A phenylalanine set in a helix, among mostly charged neighbours, is the most distinctive residue of this site. The target is a GTP-binding protein, possibly a single domain of it, and the binder is a 113-residue nanobody. Every structure here is a prediction, and every statement about binding is inferred from those models, with nothing measured.

Target sequence: MDTDRLTWKVSIVGPTGSGKSSLISRIVYDSDNPASTQKMILRKRISVPYNGGSRNVDFLFQELEEANNSEKFLMGSTAILVTADITSKDSLRYSEDILKFISRFERKPLVVLLGTKMDLRYEAVIWQDELDSLAKKYGALSFLVTAKNANEVPKILEQVSSRLLEKVASKRK

Starting nanobody: DVQLVESGGGLVQPGGSLRLSCAASESIIDFGILAWYRQGPGEQRELVAVIISDRLRLYADSVKGRFTISRDNAKNMVYLLMSNLRPEDTAVYYCNRLDRDPWGQGTQVTVSS

Modelled complex:
Amino acid sequence: MDTDRLTWKVSIVGPTGSGKSSLISRIVYDSDNPASTQKMILRKRISVPYNGGSRNVDFLFQELEEANNSEKFLMGSTAILVTADITSKDSLRYSEDILKFISRFERKPLVVLLGTKMDLRYEAVIWQDELDSLAKKYGALSFLVTAKNANEVPKILEQVSSRLLEKVASKRK
Amino acid sequence: DVQLVESGGGLVQPGGSLRLSCAASESIIDFGILAWYRQGPGEQRELVAVIISDRLRLYADSVKGRFTISRDNAKNMVYLLMSNLRPEDTAVYYCNRLDRDPWGQGTQVTVSS
């Protein structure tokens, strides 16, 4: 019997046009047409393997609204998704600034660098190895994704969950 | 080296408003982060507001709800709109990319009756 529920706050950051809202909508609703995202926290509930059974996890996704408590939500995030448009040469430089900012946090969130617009990979100017190299420099996970379908979503959620569950197990020792 | 020049400070009464400006010497469109810091007399410089990307704005608890950071990429400008100012907001204000040299001269804000 699984009586514990884990709640993980996940912030999403990245430049305008890098697909943040559409990606959240795909993860949570399996749709790339986001509903109004203003002042909303979007919840995704999944069950993950843990200690020979399963555990219920609530992911609380938020693109942060203006001013009000945004700093505390981001700094209190269990995980932070950083989006980079793989068709834009400047996205790695932009993303590294964000990764460096996050690396200053006293509490260390799990960071995930997402190369977005994988459906346009033939127009890409950022490749997998560059994305992985940047992620490794900051201890982050990296994935190529598209909001056009949900194909990568299970892998992302599984790997994020696995890493976060390792942290929970470490703290209990 | 990106040079950031702060302006718009001055003397203002408690409850008043000011808008600070920060002019950059080169394009800021590729900067993932821009921030305002302040340093009061005898204090260390502290982060006041940060804009991440073009939408995410974070604030120190002491200024939340009263200050608004913004950026105008076309004009290479960063702004800090300050309202309902208090004497404890008195400081030299600096804009910066994220605690990187060089720092500008800053702009003095004094809140006094």

Numbering runs sequentially along each chain and follows no antibody scheme. Each design is compared with the parent sequence, meaning the best one so far.

Leu58→His, in the binder's CDR2, ranks worse than the starting sequence. An aliphatic side chain becomes a polar ring, but neither nanobody is placed reliably on the target, so contacts cannot explain the result.

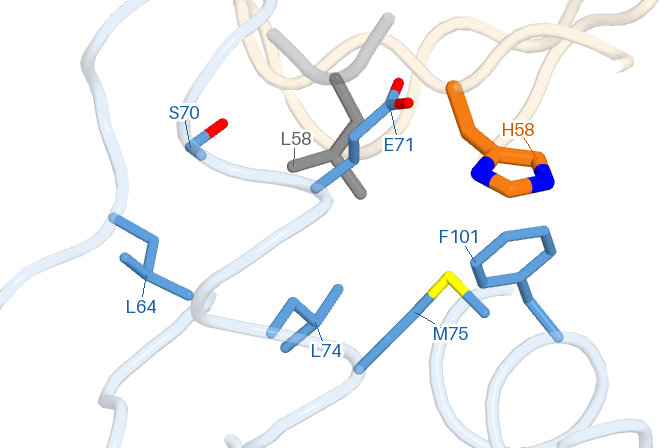
Leu58→His near target Glu71, Leu74 and Phe101, with the old side chain in gray, the new one in orange and target residues in blue. Here and below, any dashes link polar atoms that lie close in one sampled model; the text goes by what most predictions agree on, which may be fewer bonds.

Leu58→Asn is predicted to weaken binding too. The placement stays uncertain, though the histidine and asparagine results together suggest that this position prefers a nonpolar side chain.

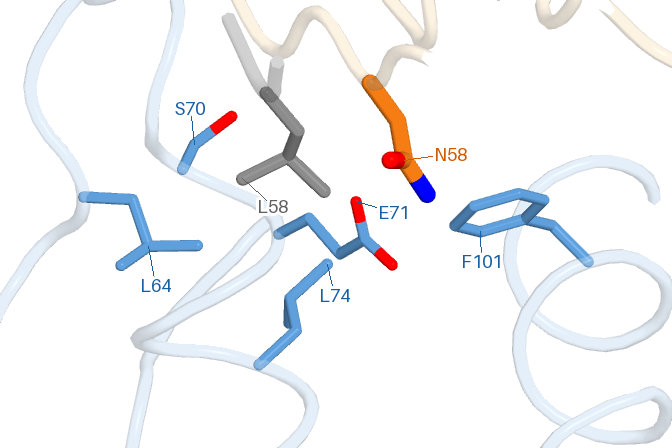
Leu58→Asn with target Ser70, Glu71, Leu74 and Phe101.

Ile33→Leu, in CDR1, is predicted to be tolerated, ranking about level with the parent sequence. It keeps the size and hydrophobicity of the side chain, yields no dependable complex, and is not adopted.

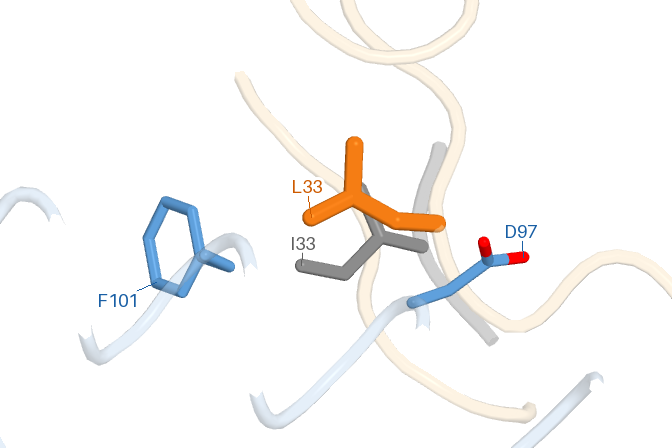
Ile33→Leu beside target Asp97 and Phe101.

Phe31→Leu + Leu58→Lys scores below the parent sequence. CDR1 loses an aromatic ring while CDR2 gains a positive charge. There are no trustworthy contacts to read, and either replacement could be responsible.

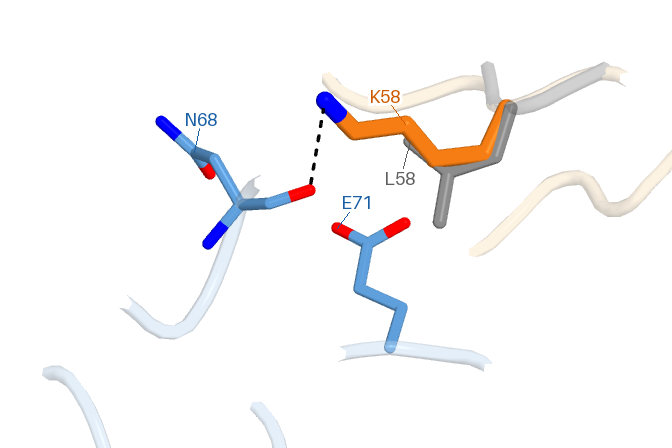
Leu58→Lys near target Asn68 and Glu71, with the old binder overlaid on the new pose.

Phe31→Leu + Ile33→Val is expected to reduce affinity. Both replacements trim hydrophobic side chains in CDR1, but with the binding mode unresolved, lost packing is only a guess.

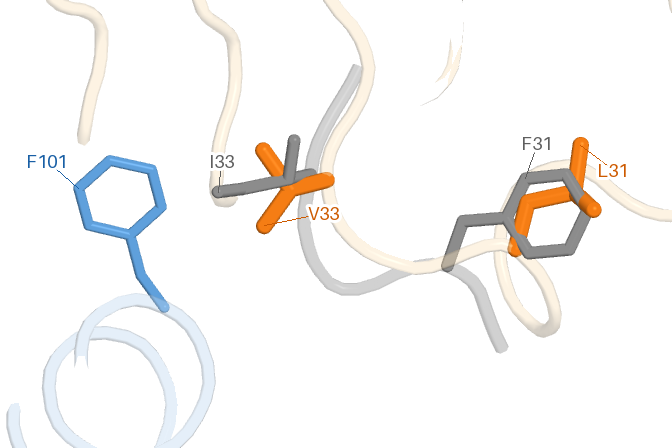
Phe31→Leu + Ile33→Val and target Phe101, with the old binder overlaid on the new pose.

Ile52→Tyr + Leu56→Ile ranks worse. CDR2 takes on a bulky ring and a shifted branch point, and again no reliable complex shows which matters.

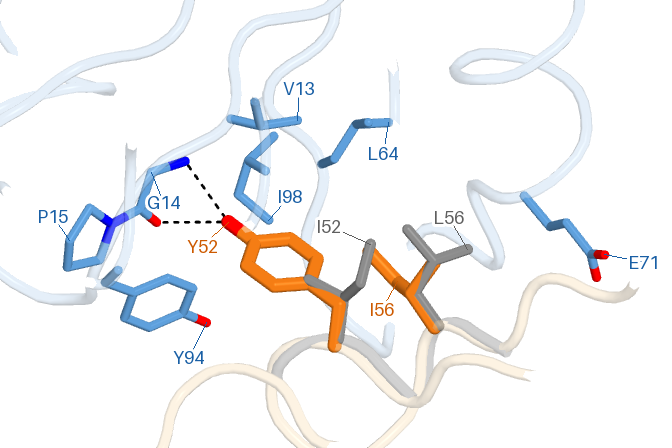
Ile52→Tyr + Leu56→Ile near target Val13, Tyr94 and Ile98, with the old binder overlaid on the new pose.

Gly32→Met + Asp54→Asn is predicted to be damaging. It gives a flexible CDR1 position a long side chain and removes a charge from CDR2. The docking is too uncertain to interpret, and the starting nanobody remains the parent sequence.

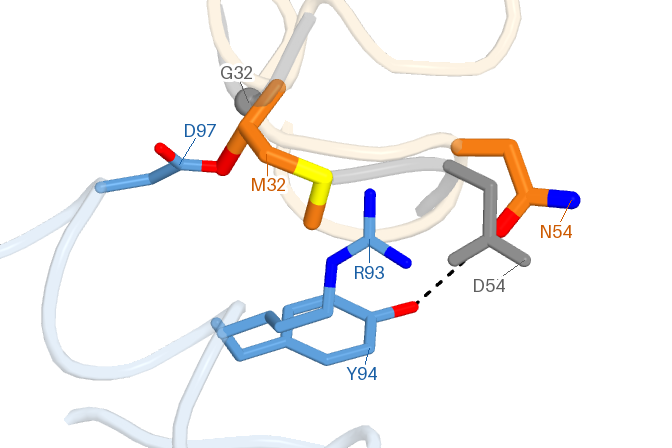
Gly32→Met + Asp54→Asn near target Arg93, Tyr94 and Asp97, with the old binder overlaid on the new pose.

Leu56→Val scores below the parent sequence. A shorter side chain might reach the target less well, but no firm contacts support that reading.

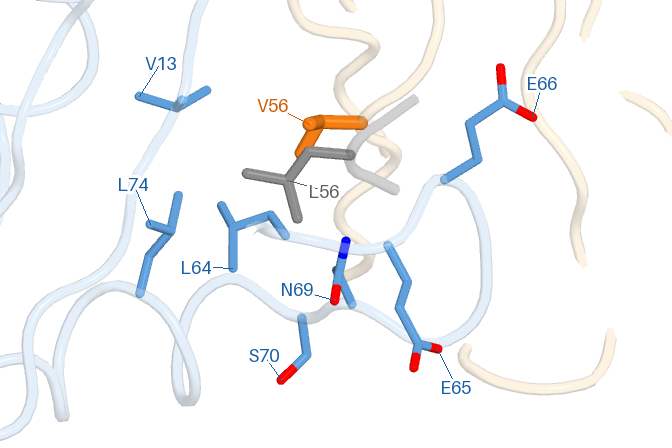
Leu56→Val with target Val13, Glu66 and Asn69.

Ser53→Ala + Asp99→Glu is predicted to strengthen binding, and the nanobody now takes a well-defined position. Ala53 in CDR2 rests against target Tyr94, while Glu99 in CDR3 lies along target Arg104 and forms a salt bridge with it. A methyl group plausibly suits the aromatic ring, and glutamate reaches farther than aspartate, but their contributions cannot be separated. Both are carried forward.

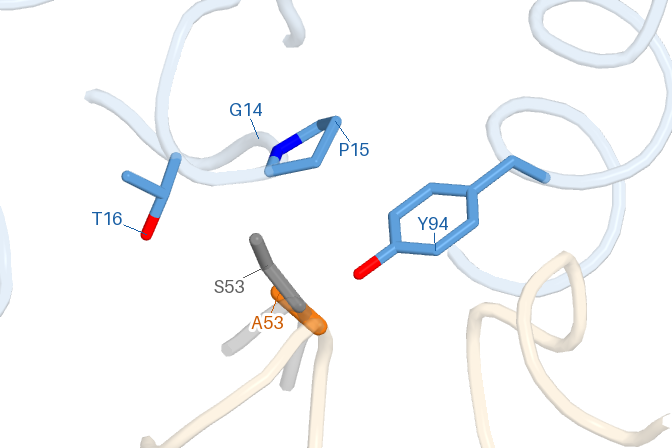
Ser53→Ala beside target Gly14, Pro15 and Tyr94.

Gly32→Arg + Ile33→Thr ranks far worse than this new parent sequence. Beforehand, the backbone of binder Gly32 hydrogen-bonds to target Asp97, and binder Ile33 contacts target Asp97, Ile98 and Phe101. Afterwards, the nanobody has no reliable placement. Crowding by arginine or the loss of nonpolar surface with threonine could each account for that.

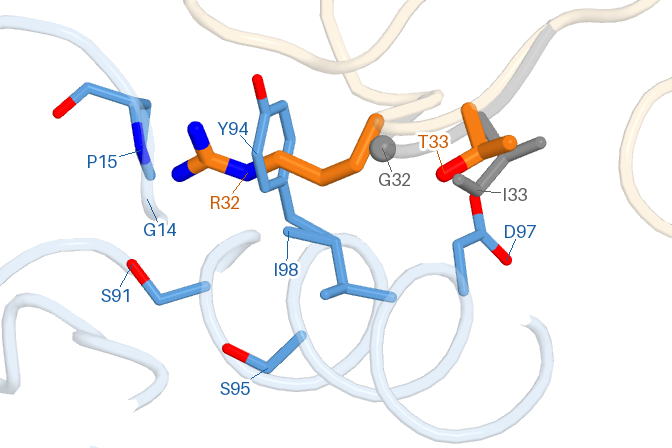
Gly32→Arg + Ile33→Thr overlaid on the earlier pose, near target Tyr94, Asp97 and Ile98.

Gly32→Tyr alone is expected to reduce affinity sharply. The defined binding mode, with its backbone hydrogen bond to target Asp97, again disappears. Every design that replaces this glycine fares poorly, which suggests that the loop needs its small size or its backbone freedom.

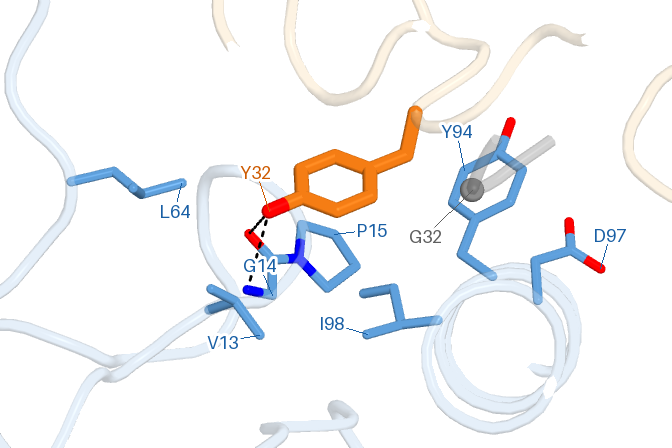
Gly32→Tyr with target Pro15, Tyr94, Asp97 and Ile98.

Asp30→Thr, in CDR1, is expected to enhance affinity. The aspartate makes a salt bridge with target Arg93 but also sits close to the like charge of target Asp90. Threonine still touches Asp90 and hydrogen-bonds to Arg93, so relief of repulsion is the likely benefit. Elsewhere, binder Glu26 gains a salt bridge with that arginine, binder Phe31 leans on it, and binder Ala53 reaches target Gly14. Thr30 joins the parent sequence.

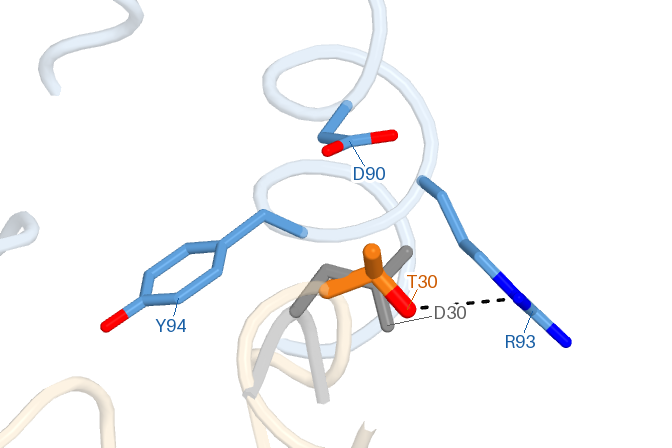
Asp30→Thr beside target Asp90, Arg93 and Tyr94.

Tyr59→Leu + Arg100→Glu leaves predicted binding about unchanged. Either residue at CDR2 position 59 only grazes target Glu71. In CDR3, Arg100 pairs with target Asp97 but lies near the positive target Lys100, whereas glutamate pairs with that lysine instead. Trading one salt bridge for another may roughly cancel out, even with a new backbone hydrogen bond between binder Thr30 and target Tyr94. Neither replacement is kept.

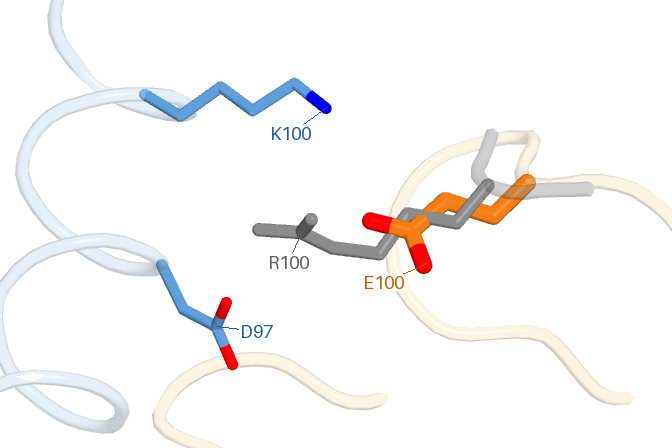
Arg100→Glu with target Asp97 and Lys100.

Ile52→Ala + Leu58→Ile is predicted to weaken binding. Both positions keep their target partners: Phe101 for position 52, and Glu71 and Phe101 for position 58. Binder Leu56 gains contact with target Ser70, and the backbone of binder Leu98 hydrogen-bonds to target Lys100. However, binder Thr30 loses its hydrogen bond to target Arg93, and binder Ala53 and Asp54 leave target Gly14 and Pro15, respectively. Alanine may underfill the space beside Phe101, though this design does not isolate it.

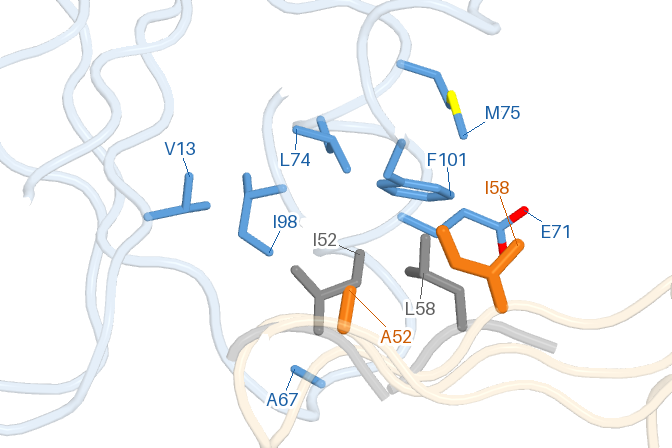
Ile52→Ala + Leu58→Ile near target Glu71, Ile98 and Phe101.

Leu58→Ile + Arg97→Leu scores above the parent sequence. The nanobody shifts, and Ile58 touches target Asn69 as well as Glu71 and Phe101. In CDR3, Arg97 has a salt bridge with target Asp97 but sits near the like-charged target Arg93; leucine makes no lasting contact. Binder Ile33 now reaches target Lys100, and framework Leu47 meets target Glu71 and Phe101, while binder Glu26 and Thr30 let go of the target's Asp90 and Arg93 patch. The new packing seems to outweigh the lost polar contacts. Both replacements are retained, with neither credited alone.

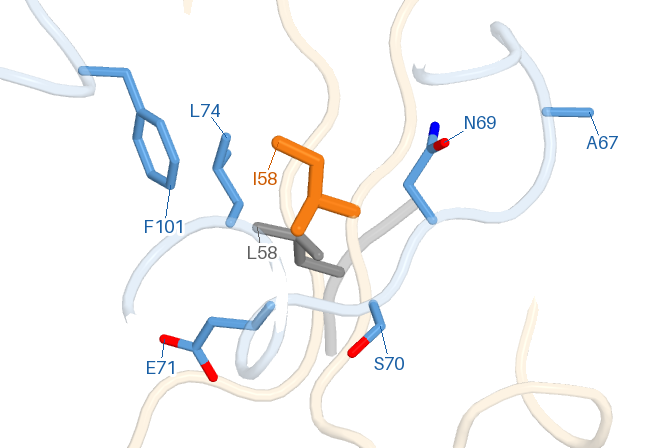
Leu58→Ile with target Asn69, Glu71 and Phe101.

Thr30→Asp + Arg100→Glu ranks about the same, so the parent sequence stands. Binder position 30 has no persistent contact with either side chain, which probably explains why aspartate now seems harmless. Binder Arg100 merely brushes target Arg104, and glutamate finds no stable partner. A contact between binder Leu56 and target Glu66 is lost without evident cost.

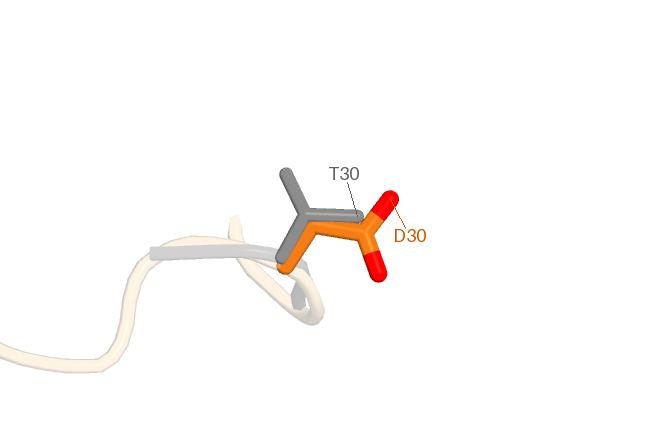
Thr30→Asp, with no target residue close enough to be drawn.

Ile52→Tyr is predicted to be severely damaging. The isoleucine nestles against target Asp97, Ile98 and Phe101, and with tyrosine the complex is no longer modelled reliably. The ring is probably too large for this space. Alongside the earlier alanine and tyrosine designs, this points to a preference for a medium-sized aliphatic residue.

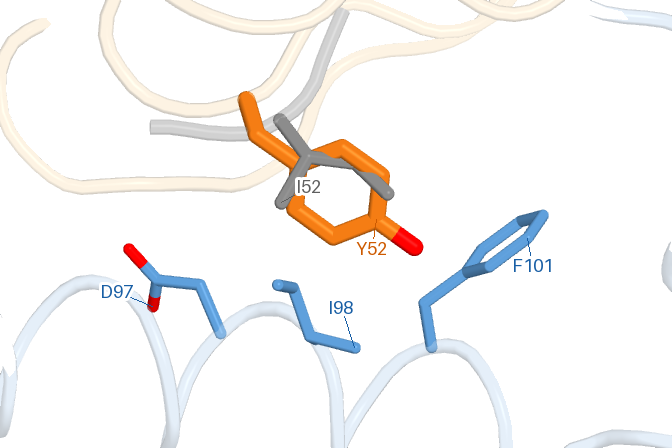
Ile52→Tyr overlaid on the earlier pose, beside target Asp97, Ile98 and Phe101.

Arg55→Trp, in CDR2, is predicted to strengthen binding greatly. Arginine lies against target Glu66 and Tyr94, forming a salt bridge with the glutamate. Tryptophan gives up the bridge, keeps both neighbours, and extends over target Val13, Gly14, Pro15 and Ile98. Its broad indole appears to fill a largely nonpolar hollow that arginine uses poorly. The gain comes even though binder Ile33 loses target Lys100 and Phe101, and binder Leu47 loses target Glu71. Trp55 is kept.

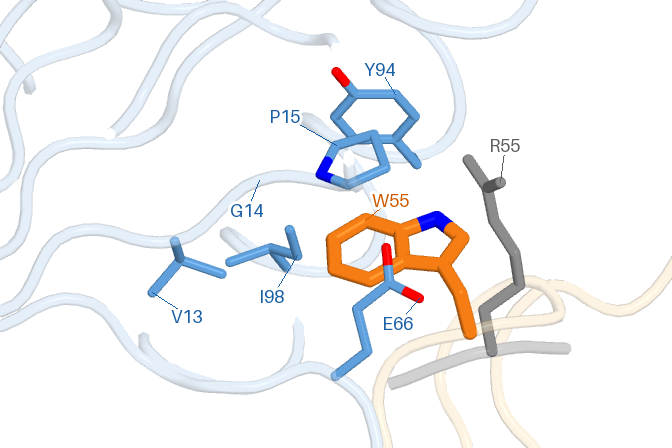
Arg55→Trp among target Val13, Gly14, Pro15, Glu66, Tyr94 and Ile98.

The best design overall is Asp30→Thr + Ser53→Ala + Arg55→Trp + Leu58→Ile + Arg97→Leu + Asp99→Glu. It ranks far better than the start, and its interface is predicted with confidence.

Final nanobody: DVQLVESGGGLVQPGGSLRLSCAASESIITFGILAWYRQGPGEQRELVAVIIADWLRIYADSVKGRFTISRDNAKNMVYLLMSNLRPEDTAVYYCNLLERDPWGQGTQVTVSS

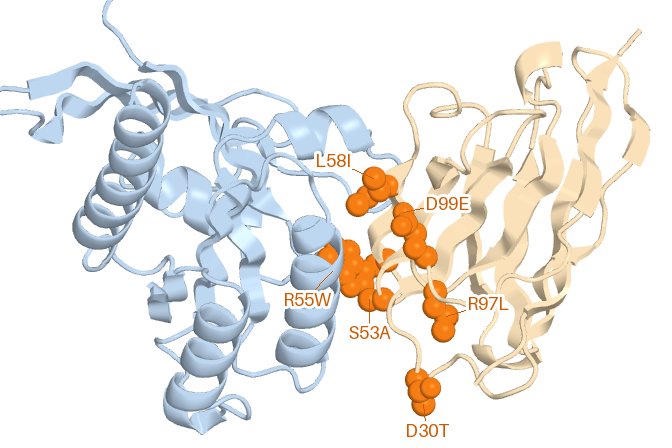
The whole final complex, with the target in pale blue, the binder in pale orange and side chains that differ from the start as orange spheres.

For this target, the predictions favor a hydrophobic interface carried mainly by CDR2. Target Phe101 is surrounded by aliphatic side chains from binder Leu47, Val50, Ile52, Ile58 and Leu98. Next to that cluster, a large aromatic at binder position 55 covers the patch around target Pro15 and Tyr94, and binder Leu56 adds packing against target Val13 and Ile98.

Polar contacts line the edge of the modelled interface. Binder Arg57 and Tyr59 make backbone-to-backbone hydrogen bonds along target Glu66, Asn69 and Glu71. From the binder's framework, Asp61 hydrogen-bonds to target Ser70, and Lys64 lies against the same loop.

The predictions also favor keeping glycine at binder position 32, isoleucine or leucine at 33, and isoleucine at 52. They argue against bulk at 32 or 52, a shorter side chain at 56, and polar residues at 58. Salt bridges appear negotiable here, especially when a like charge sits next to the partner or when a nonpolar side chain can cover more of the target.